Biochemist: A tyrosine sits on a helix of our target, a PH domain-containing protein, amid hydrophobic and acidic side chains. The binder is an antibody Fv.

The target sequence is: MLTKEEKAWVKKLQKVLDECPSERLGFFTIGDPDVSIYDKTNEVDFDATVDLPVSIYEHDAELGSIRFPSNVHSVSG

The starting Fv is: VH: QVQLVQSGAEVKKPGASVKVSCKASGYTSTYGRINWMRQAPGQGLEWMGWINIRKGKTTYADKFQGRVTFTLDTSISTAYMELSRLRSDDTAVYYCARDEHDPRTTAKLIEIWGQGTLVTVSS VL: DVVMTQSPLSLPVTLGQPASISCRSSQSLDEGVTKVQLHWYLQKPGQSPQLLIYLISKRASGVPDRFSGSGSGTDFTLKISRVEAEDVGVYYCMQNVHNRPTFGQGTKLEIK

Modelled complex:
Amino acid sequence: MLTKEEKAWVKKLQKVLDECPSERLGFFTIGDPDVSIYDKTNEVDFDATVDLPVSIYEHDAELGSIRFPSNVHSVSG
Amino acid sequence: QVQLVQSGAEVKKPGASVKVSCKASGYTSTYGRINWMRQAPGQGLEWMGWINIRKGKTTYADKFQGRVTFTLDTSISTAYMELSRLRSDDTAVYYCARDEHDPRTTAKLIEIWGQGTLVTVSS
Amino acid sequence: DVVMTQSPLSLPVTLGQPASISCRSSQSLDEGVTKVQLHWYLQKPGQSPQLLIYLISKRASGVPDRFSGSGSGTDFTLKISRVEAEDVGVYYCMQNVHNRPTFGQGTKLEIK
């Protein structure tokens, strides 16, 4: 269970994310602490047969990144 | 092991064109870019542009726009750089180099370099 | 394009002594990013360039720990704690933040 302090922190972070100034921002991670930010404007042109990071690289669509306090993993669900 | 092997040295007159080849061997990936650089005698490295291997999209450095053309022949895993209207100050070693997408680091590295091709432009 | 300026351009060094090479960019390389695309290459005599340091401070495979990189914003530094004969060559910094790489002018390291 999240602690009271952790719950407060999560609420603050969610509020900042809800205030995102643009709809063109996409996000992905590769299992490290960094969440990469990319430009979704032309993602209809991305090749669905290759991994997303490859398409972002090929289309020169990388914008920036945000560092989380720990690794951002993916799990099967 | 990936290797880039370039065509041999060339001697050209001013006003001519040169076409340098860059053949990839020992490599099965179709992702990434072939970058072209040159290095005049006693000078530093100068980026000329790249060509995307999968899509064939080209980007040229401003200095070379209109004089350089990059092409691919994917059937023989070979990239080409053609530089036209040659001048004596185009004398240089020309390199092809492949950037590798490394998803573990997201680094944008130019790690695999050809051996270089000397192009001499003299009257 | 981002201009990379190295100093010194010529670096004579006594064997066993430290060396330091500066690289300055015309614009900040680390705004909005956590992996700064600033890399160092060594071109040994008669060879193609080879990667030495990537992402400011990470050593490429096989590079001795006497090589280190540091910096932020527009100012970056390569250091060699004790120069050895095999370190002779021309050192280049390179940025690739916008997929239009640019190189510094090069620093020629020589043993005096």

How do they meet?

Structural biologist: That tyrosine, target Y57, contacts heavy-chain R33, D99 and H101, while the light-chain CDR-L1 loop lies along the target strand around S65. Numbering is sequential within each chain. These structures and all the binding effects, however plausible, are computed rather than measured.

Biochemist: What does heavy-chain G32I do?

Structural biologist: Predicted affinity is about the same. Isoleucine rests against target Y57 and E58, which glycine only grazes, but neighbouring heavy-chain Y31 loses target V50 and V54, perhaps cancelling the gain. Only variants that come out ahead replace the baseline.

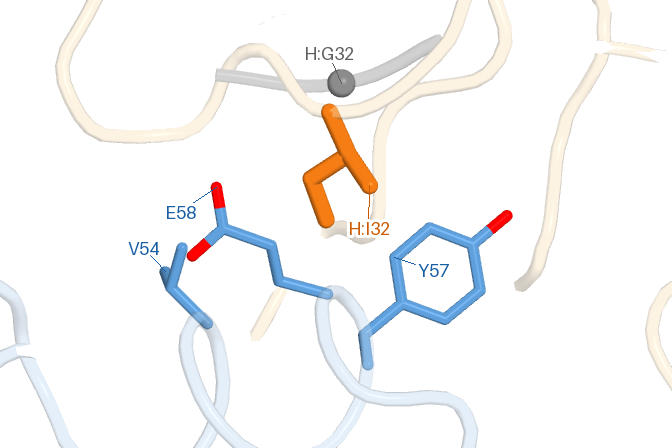
Heavy-chain G32I beside target V54, Y57 and E58, with the old residue gray, the new orange and the target blue. The close-ups each come from a single predicted structure, whose polar contacts are dashed; some don't hold up in repeat predictions, and the text doesn't count them.

Biochemist: And heavy-chain K55P/H101V?

Structural biologist: The predicted effect is neutral. Heavy-chain H101 leans on target Y57 in the baseline, and heavy-chain K55 is peripheral. The variant cannot be placed reliably, so its contacts offer no explanation.

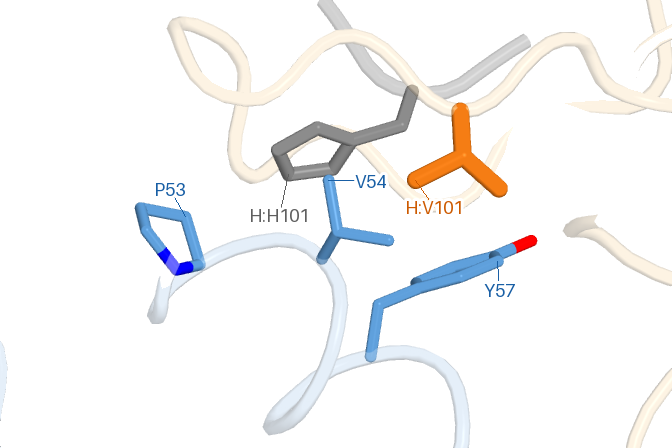
Heavy-chain H101V near target P53, V54 and Y57.

Biochemist: What about light-chain G32V/T34V?

Structural biologist: It comes out level in the prediction. The threonine's side-chain hydrogen bonds to target D34 and S65 disappear, but both positions keep backbone bonds to target S65, which may matter more.

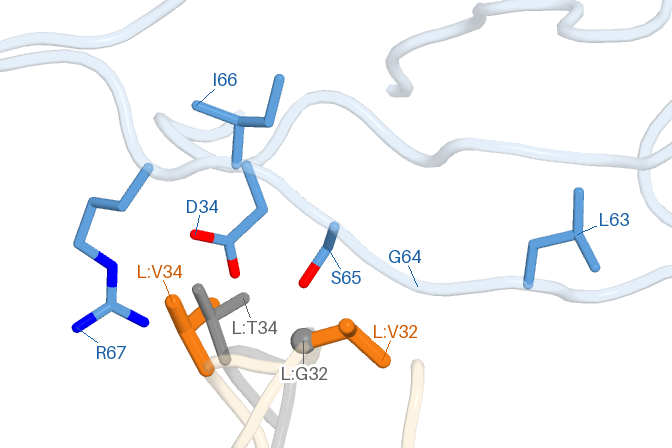
Light-chain G32V/T34V beside target D34 and L63 through R67.

Biochemist: How does heavy-chain R33H/K108R fare?

Structural biologist: Predicted binding is weaker. The original arginine hydrogen-bonds to target Y57, and the lysine forms a salt bridge with target E62. Histidine may be too short to substitute, but the pose is uncertain and either replacement could be responsible.

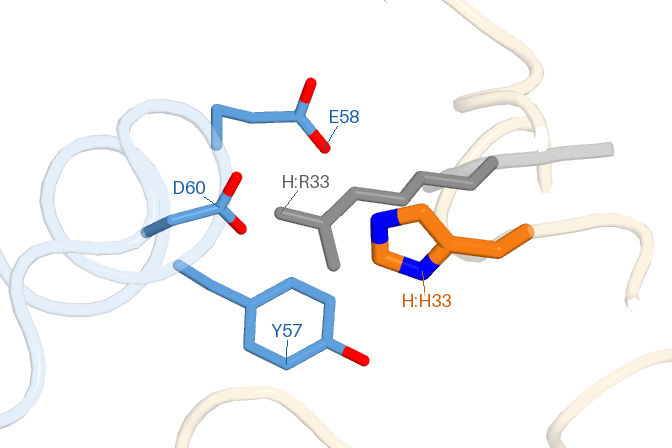
Heavy-chain R33H near target Y57, E58 and D60.

Biochemist: And light-chain G32F?

Structural biologist: The predicted effect is positive, making this the baseline. The backbone hydrogen bond to target S65 persists, and light-chain T34 now nestles against target D34. The ring gains no clear contact itself, so the cause is unclear.

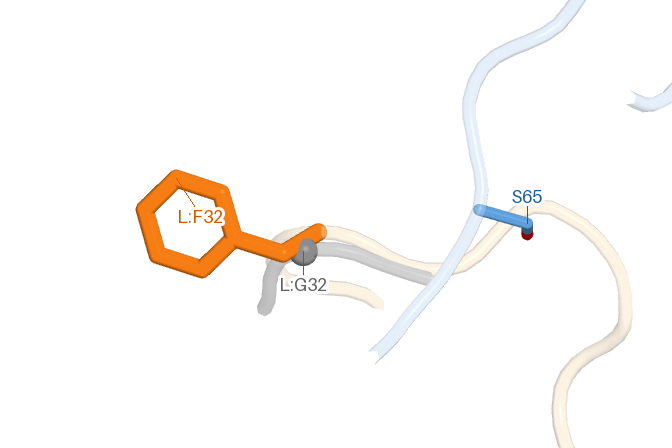
Light-chain G32F beside target S65.

Biochemist: What happens with heavy-chain E100D?

Structural biologist: Predicted affinity hardly moves. Neither acid keeps steady contact with the target. A salt bridge appears between heavy-chain R33 and target D60, without evident benefit.

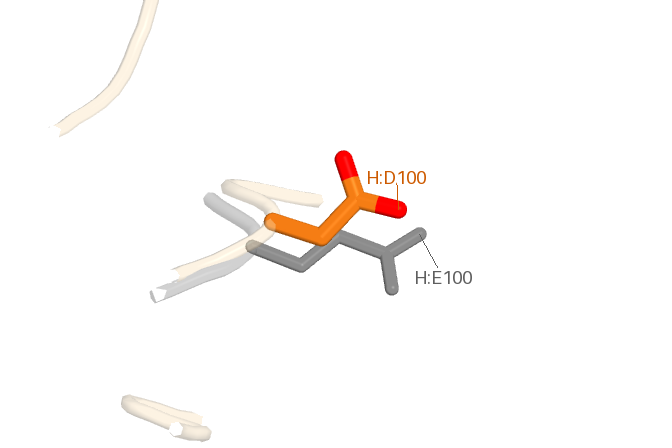
Heavy-chain E100D, with no target residue close enough to draw.

Biochemist: What about heavy-chain D99Y with light-chain T34E?

Structural biologist: That comes out behind in the prediction. In the baseline, the aspartate hydrogen-bonds to target Y57, and the threonine to target D34 and S65. Tyrosine might crowd its site, or glutamate repel target D34, but without a dependable pose both are conjecture.

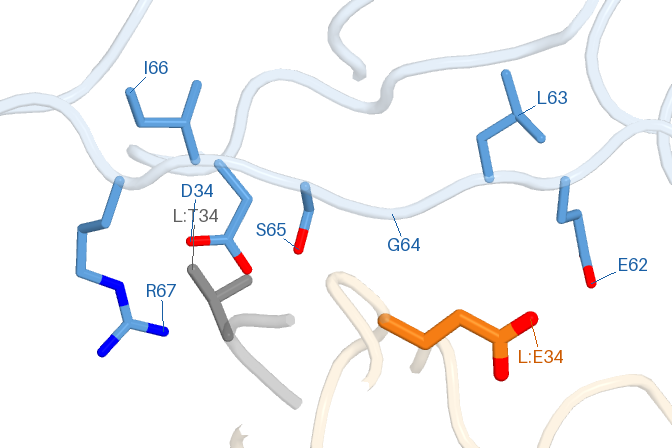
Light-chain T34E, laid onto the baseline pose, near target D34, S65 and R67.

Biochemist: And heavy-chain R54G/K108V?

Structural biologist: Predicted affinity is lower. Glycine gives up the arginine's salt bridges to target D47 and E58, while valine trades the lysine's bridge to target E62 for contact with Y57. Lost charge pairing is the likely cost, though the replacements cannot be separated.

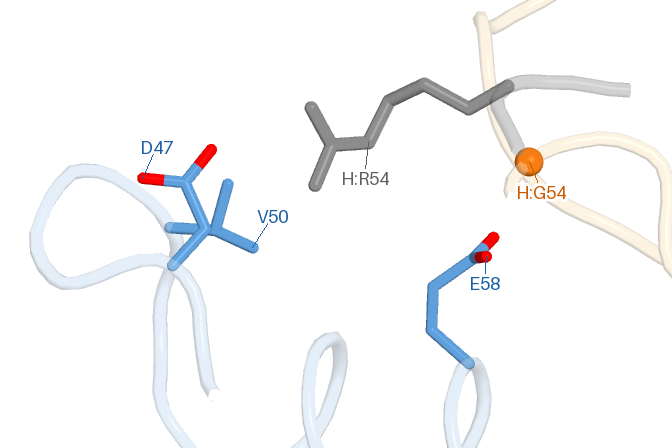
Heavy-chain R54G near target D47, V50 and E58.

Biochemist: What does heavy-chain H101F/P103V give?

Structural biologist: Stronger predicted binding, and both replacements join the baseline. Histidine touches only target Y57, whereas phenylalanine also covers P53 and V54. Valine gives up the proline's packing against target P53 and merely brushes I30 and V54. A more hydrophobic ring plausibly suits this helix face, but the pair shares the credit.

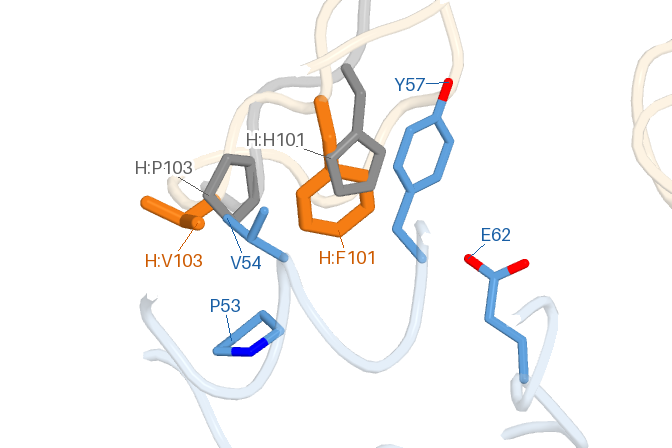
Heavy-chain H101F/P103V beside target P53, V54, Y57 and E62.

Biochemist: How about heavy-chain K55N/V103T?

Structural biologist: The prediction is essentially unchanged. Asparagine drops the lysine's hydrogen bond to target H59, and threonine skims target I30 and V54 as valine does. Neither contact seems to carry much weight.

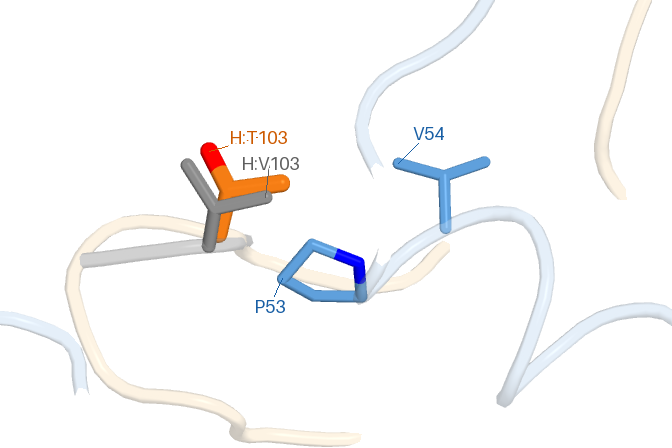
Heavy-chain V103T near target P53 and V54.

Biochemist: And heavy-chain D99E/T106L?

Structural biologist: Predicted affinity is far higher, and this becomes the baseline. Glutamate keeps the hydrogen bond to target Y57 and also lies against it. Leucine extends the threonine's contact with target I30 to F28 and P53, probably burying more hydrophobic surface. Elsewhere, heavy-chain N52 gains a hydrogen bond to target E58, and light-chain V33 takes over from its neighbour F32 in bonding to the target S65 backbone. Neither replacement is tested alone.

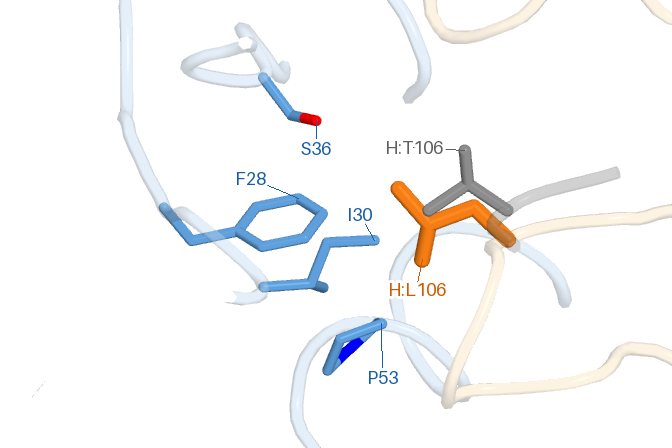
Heavy-chain T106L among target F28, I30, S36 and P53.

Biochemist: What does heavy-chain F101Y do?

Structural biologist: Its predicted effect is neutral. Both rings cover target P53, V54 and Y57, so the hydroxyl appears tolerated but unneeded.

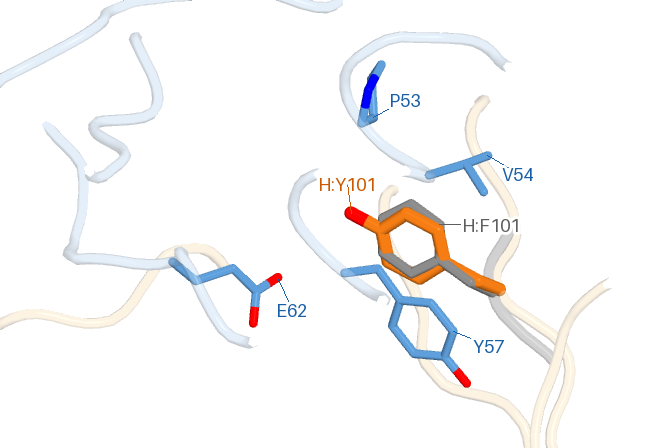
Heavy-chain F101Y beside target P53, V54, Y57 and E62.

Biochemist: And heavy-chain Y31H?

Structural biologist: It ties with the baseline in the prediction. Histidine keeps the contact with target V54 and adds E58, suggesting that either ring serves here.

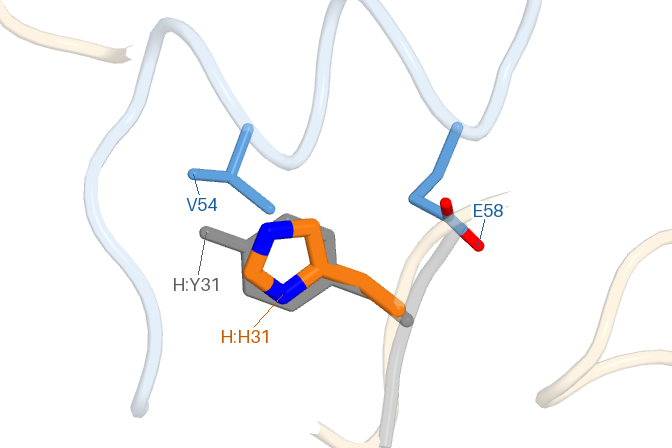
Heavy-chain Y31H near target V54 and E58.

Biochemist: How does heavy-chain N52R/E99R fare?

Structural biologist: The predicted effect is strongly negative. Heavy-chain R52 replaces the asparagine's hydrogen bond with salt bridges to target E58 and D60 and a backbone bond, and heavy-chain R99 still bonds to target Y57. Heavy-chain R54 loses its bridge to target E58, but the contacts hardly explain so large a drop. Perhaps too much positive charge gathers on an already basic binder surface.

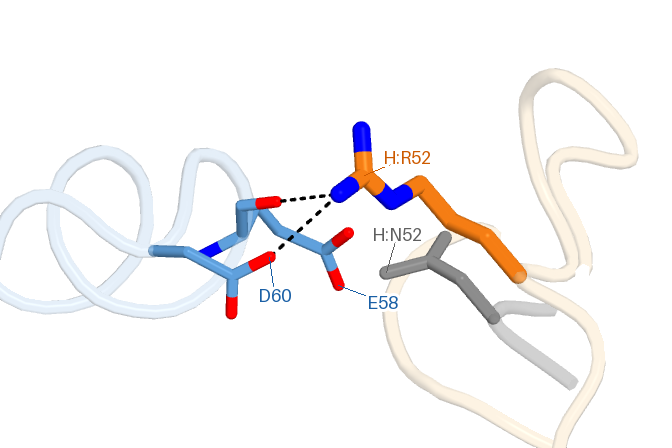
Heavy-chain N52R beside target E58 and D60.

Biochemist: What about heavy-chain K55R with light-chain F32L?

Structural biologist: Predicted binding is much the same. Arginine keeps the lysine's contact with target H59 and bonds to the E58 backbone, possibly offset by heavy-chain R54 losing its bridge to that residue. Leucine, like phenylalanine, only grazes target L63 and G64.

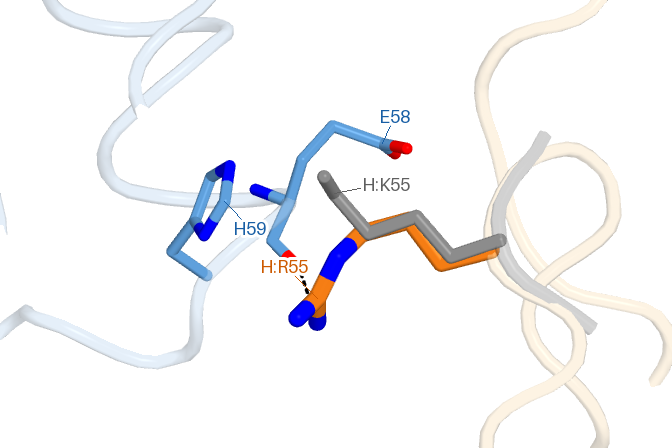
Heavy-chain K55R near target E58 and H59.

Biochemist: And heavy-chain R104F?

Structural biologist: Predicted affinity holds steady. Either side chain scarcely reaches target I30, so the ring probably has little to bury itself against.

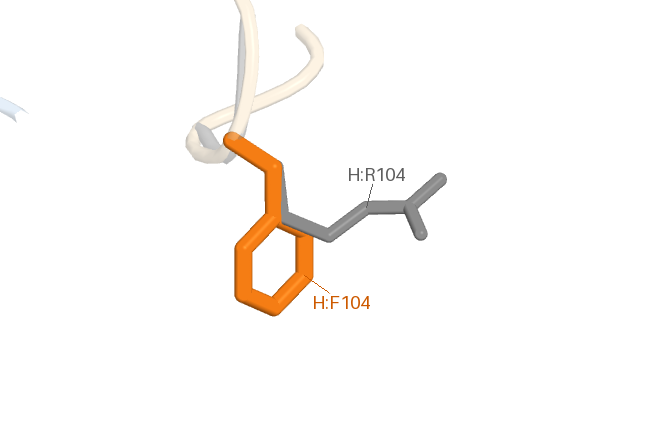
Heavy-chain R104F, with no target residue near enough to show.

Biochemist: What does heavy-chain L106F do?

Structural biologist: It falls behind in the prediction. Phenylalanine meets target F28, I30 and P53 just as leucine does, so the bulkier, stiffer ring may simply fit less well. Heavy-chain N52 loses its bond to target E58, but that also happens in neutral variants.

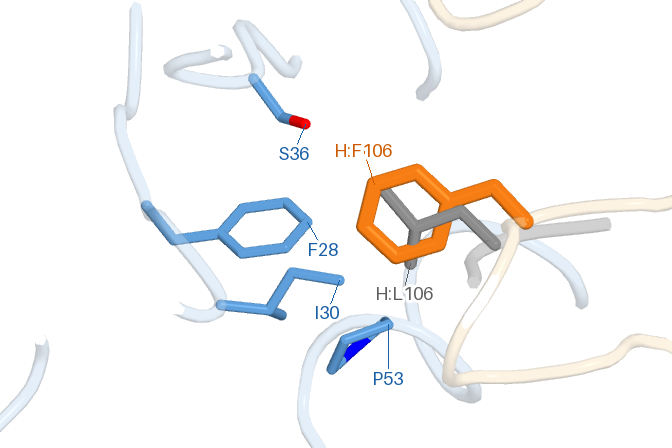
Heavy-chain L106F among target F28, I30, S36 and P53.

Biochemist: Which design ranks highest overall?

Structural biologist: The one carrying light-chain G32F and heavy-chain D99E/H101F/P103V/T106L. Its predicted binding is far stronger than the starting Fv's, with moderate confidence in the modelled interface.

Its sequence is: VH: QVQLVQSGAEVKKPGASVKVSCKASGYTSTYGRINWMRQAPGQGLEWMGWINIRKGKTTYADKFQGRVTFTLDTSISTAYMELSRLRSDDTAVYYCAREEFDVRTLAKLIEIWGQGTLVTVSS VL: DVVMTQSPLSLPVTLGQPASISCRSSQSLDEFVTKVQLHWYLQKPGQSPQLLIYLISKRASGVPDRFSGSGSGTDFTLKISRVEAEDVGVYYCMQNVHNRPTFGQGTKLEIK

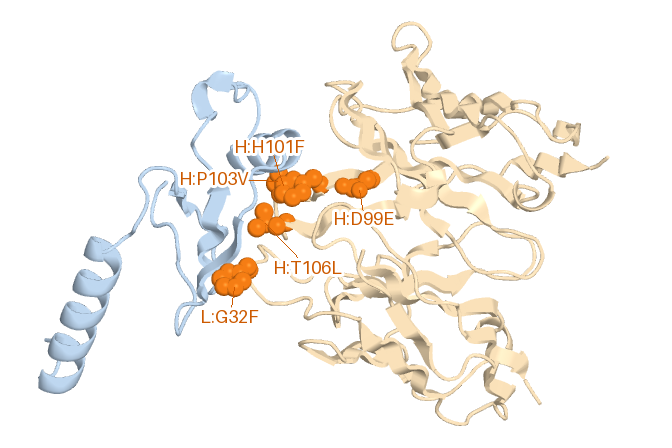
The whole complex, target pale blue and binder pale orange, with side chains that differ from the start as orange spheres.

Biochemist: So what does this target want from a binder?

Structural biologist: The predictions favor surrounding target Y57 with heavy-chain R33, E99 and K108, plus phenylalanine or tyrosine at heavy-chain 101 to cover target P53 and V54 too. At heavy-chain 106 they favor leucine, a flexible aliphatic side chain, against target F28, I30 and P53.

Around that core, they favor basic partners for the target's acids: heavy-chain R54 for D47 and E58, heavy-chain R33 and K57 for D60, heavy-chain K108 for E62, and light-chain K35 for D32 and D34. The light-chain backbone holds target S65, while heavy-chain 31, 55, 100, 103 and 104 tolerate the replacements tried.

The predictions argue against phenylalanine at heavy-chain 106. On the weaker evidence of paired replacements, they also discourage removing the salt bridges at heavy-chain 54 and 108, shortening heavy-chain R33, giving up the acid at heavy-chain 99, or adding arginine at heavy-chain 52 or glutamate at light-chain 34.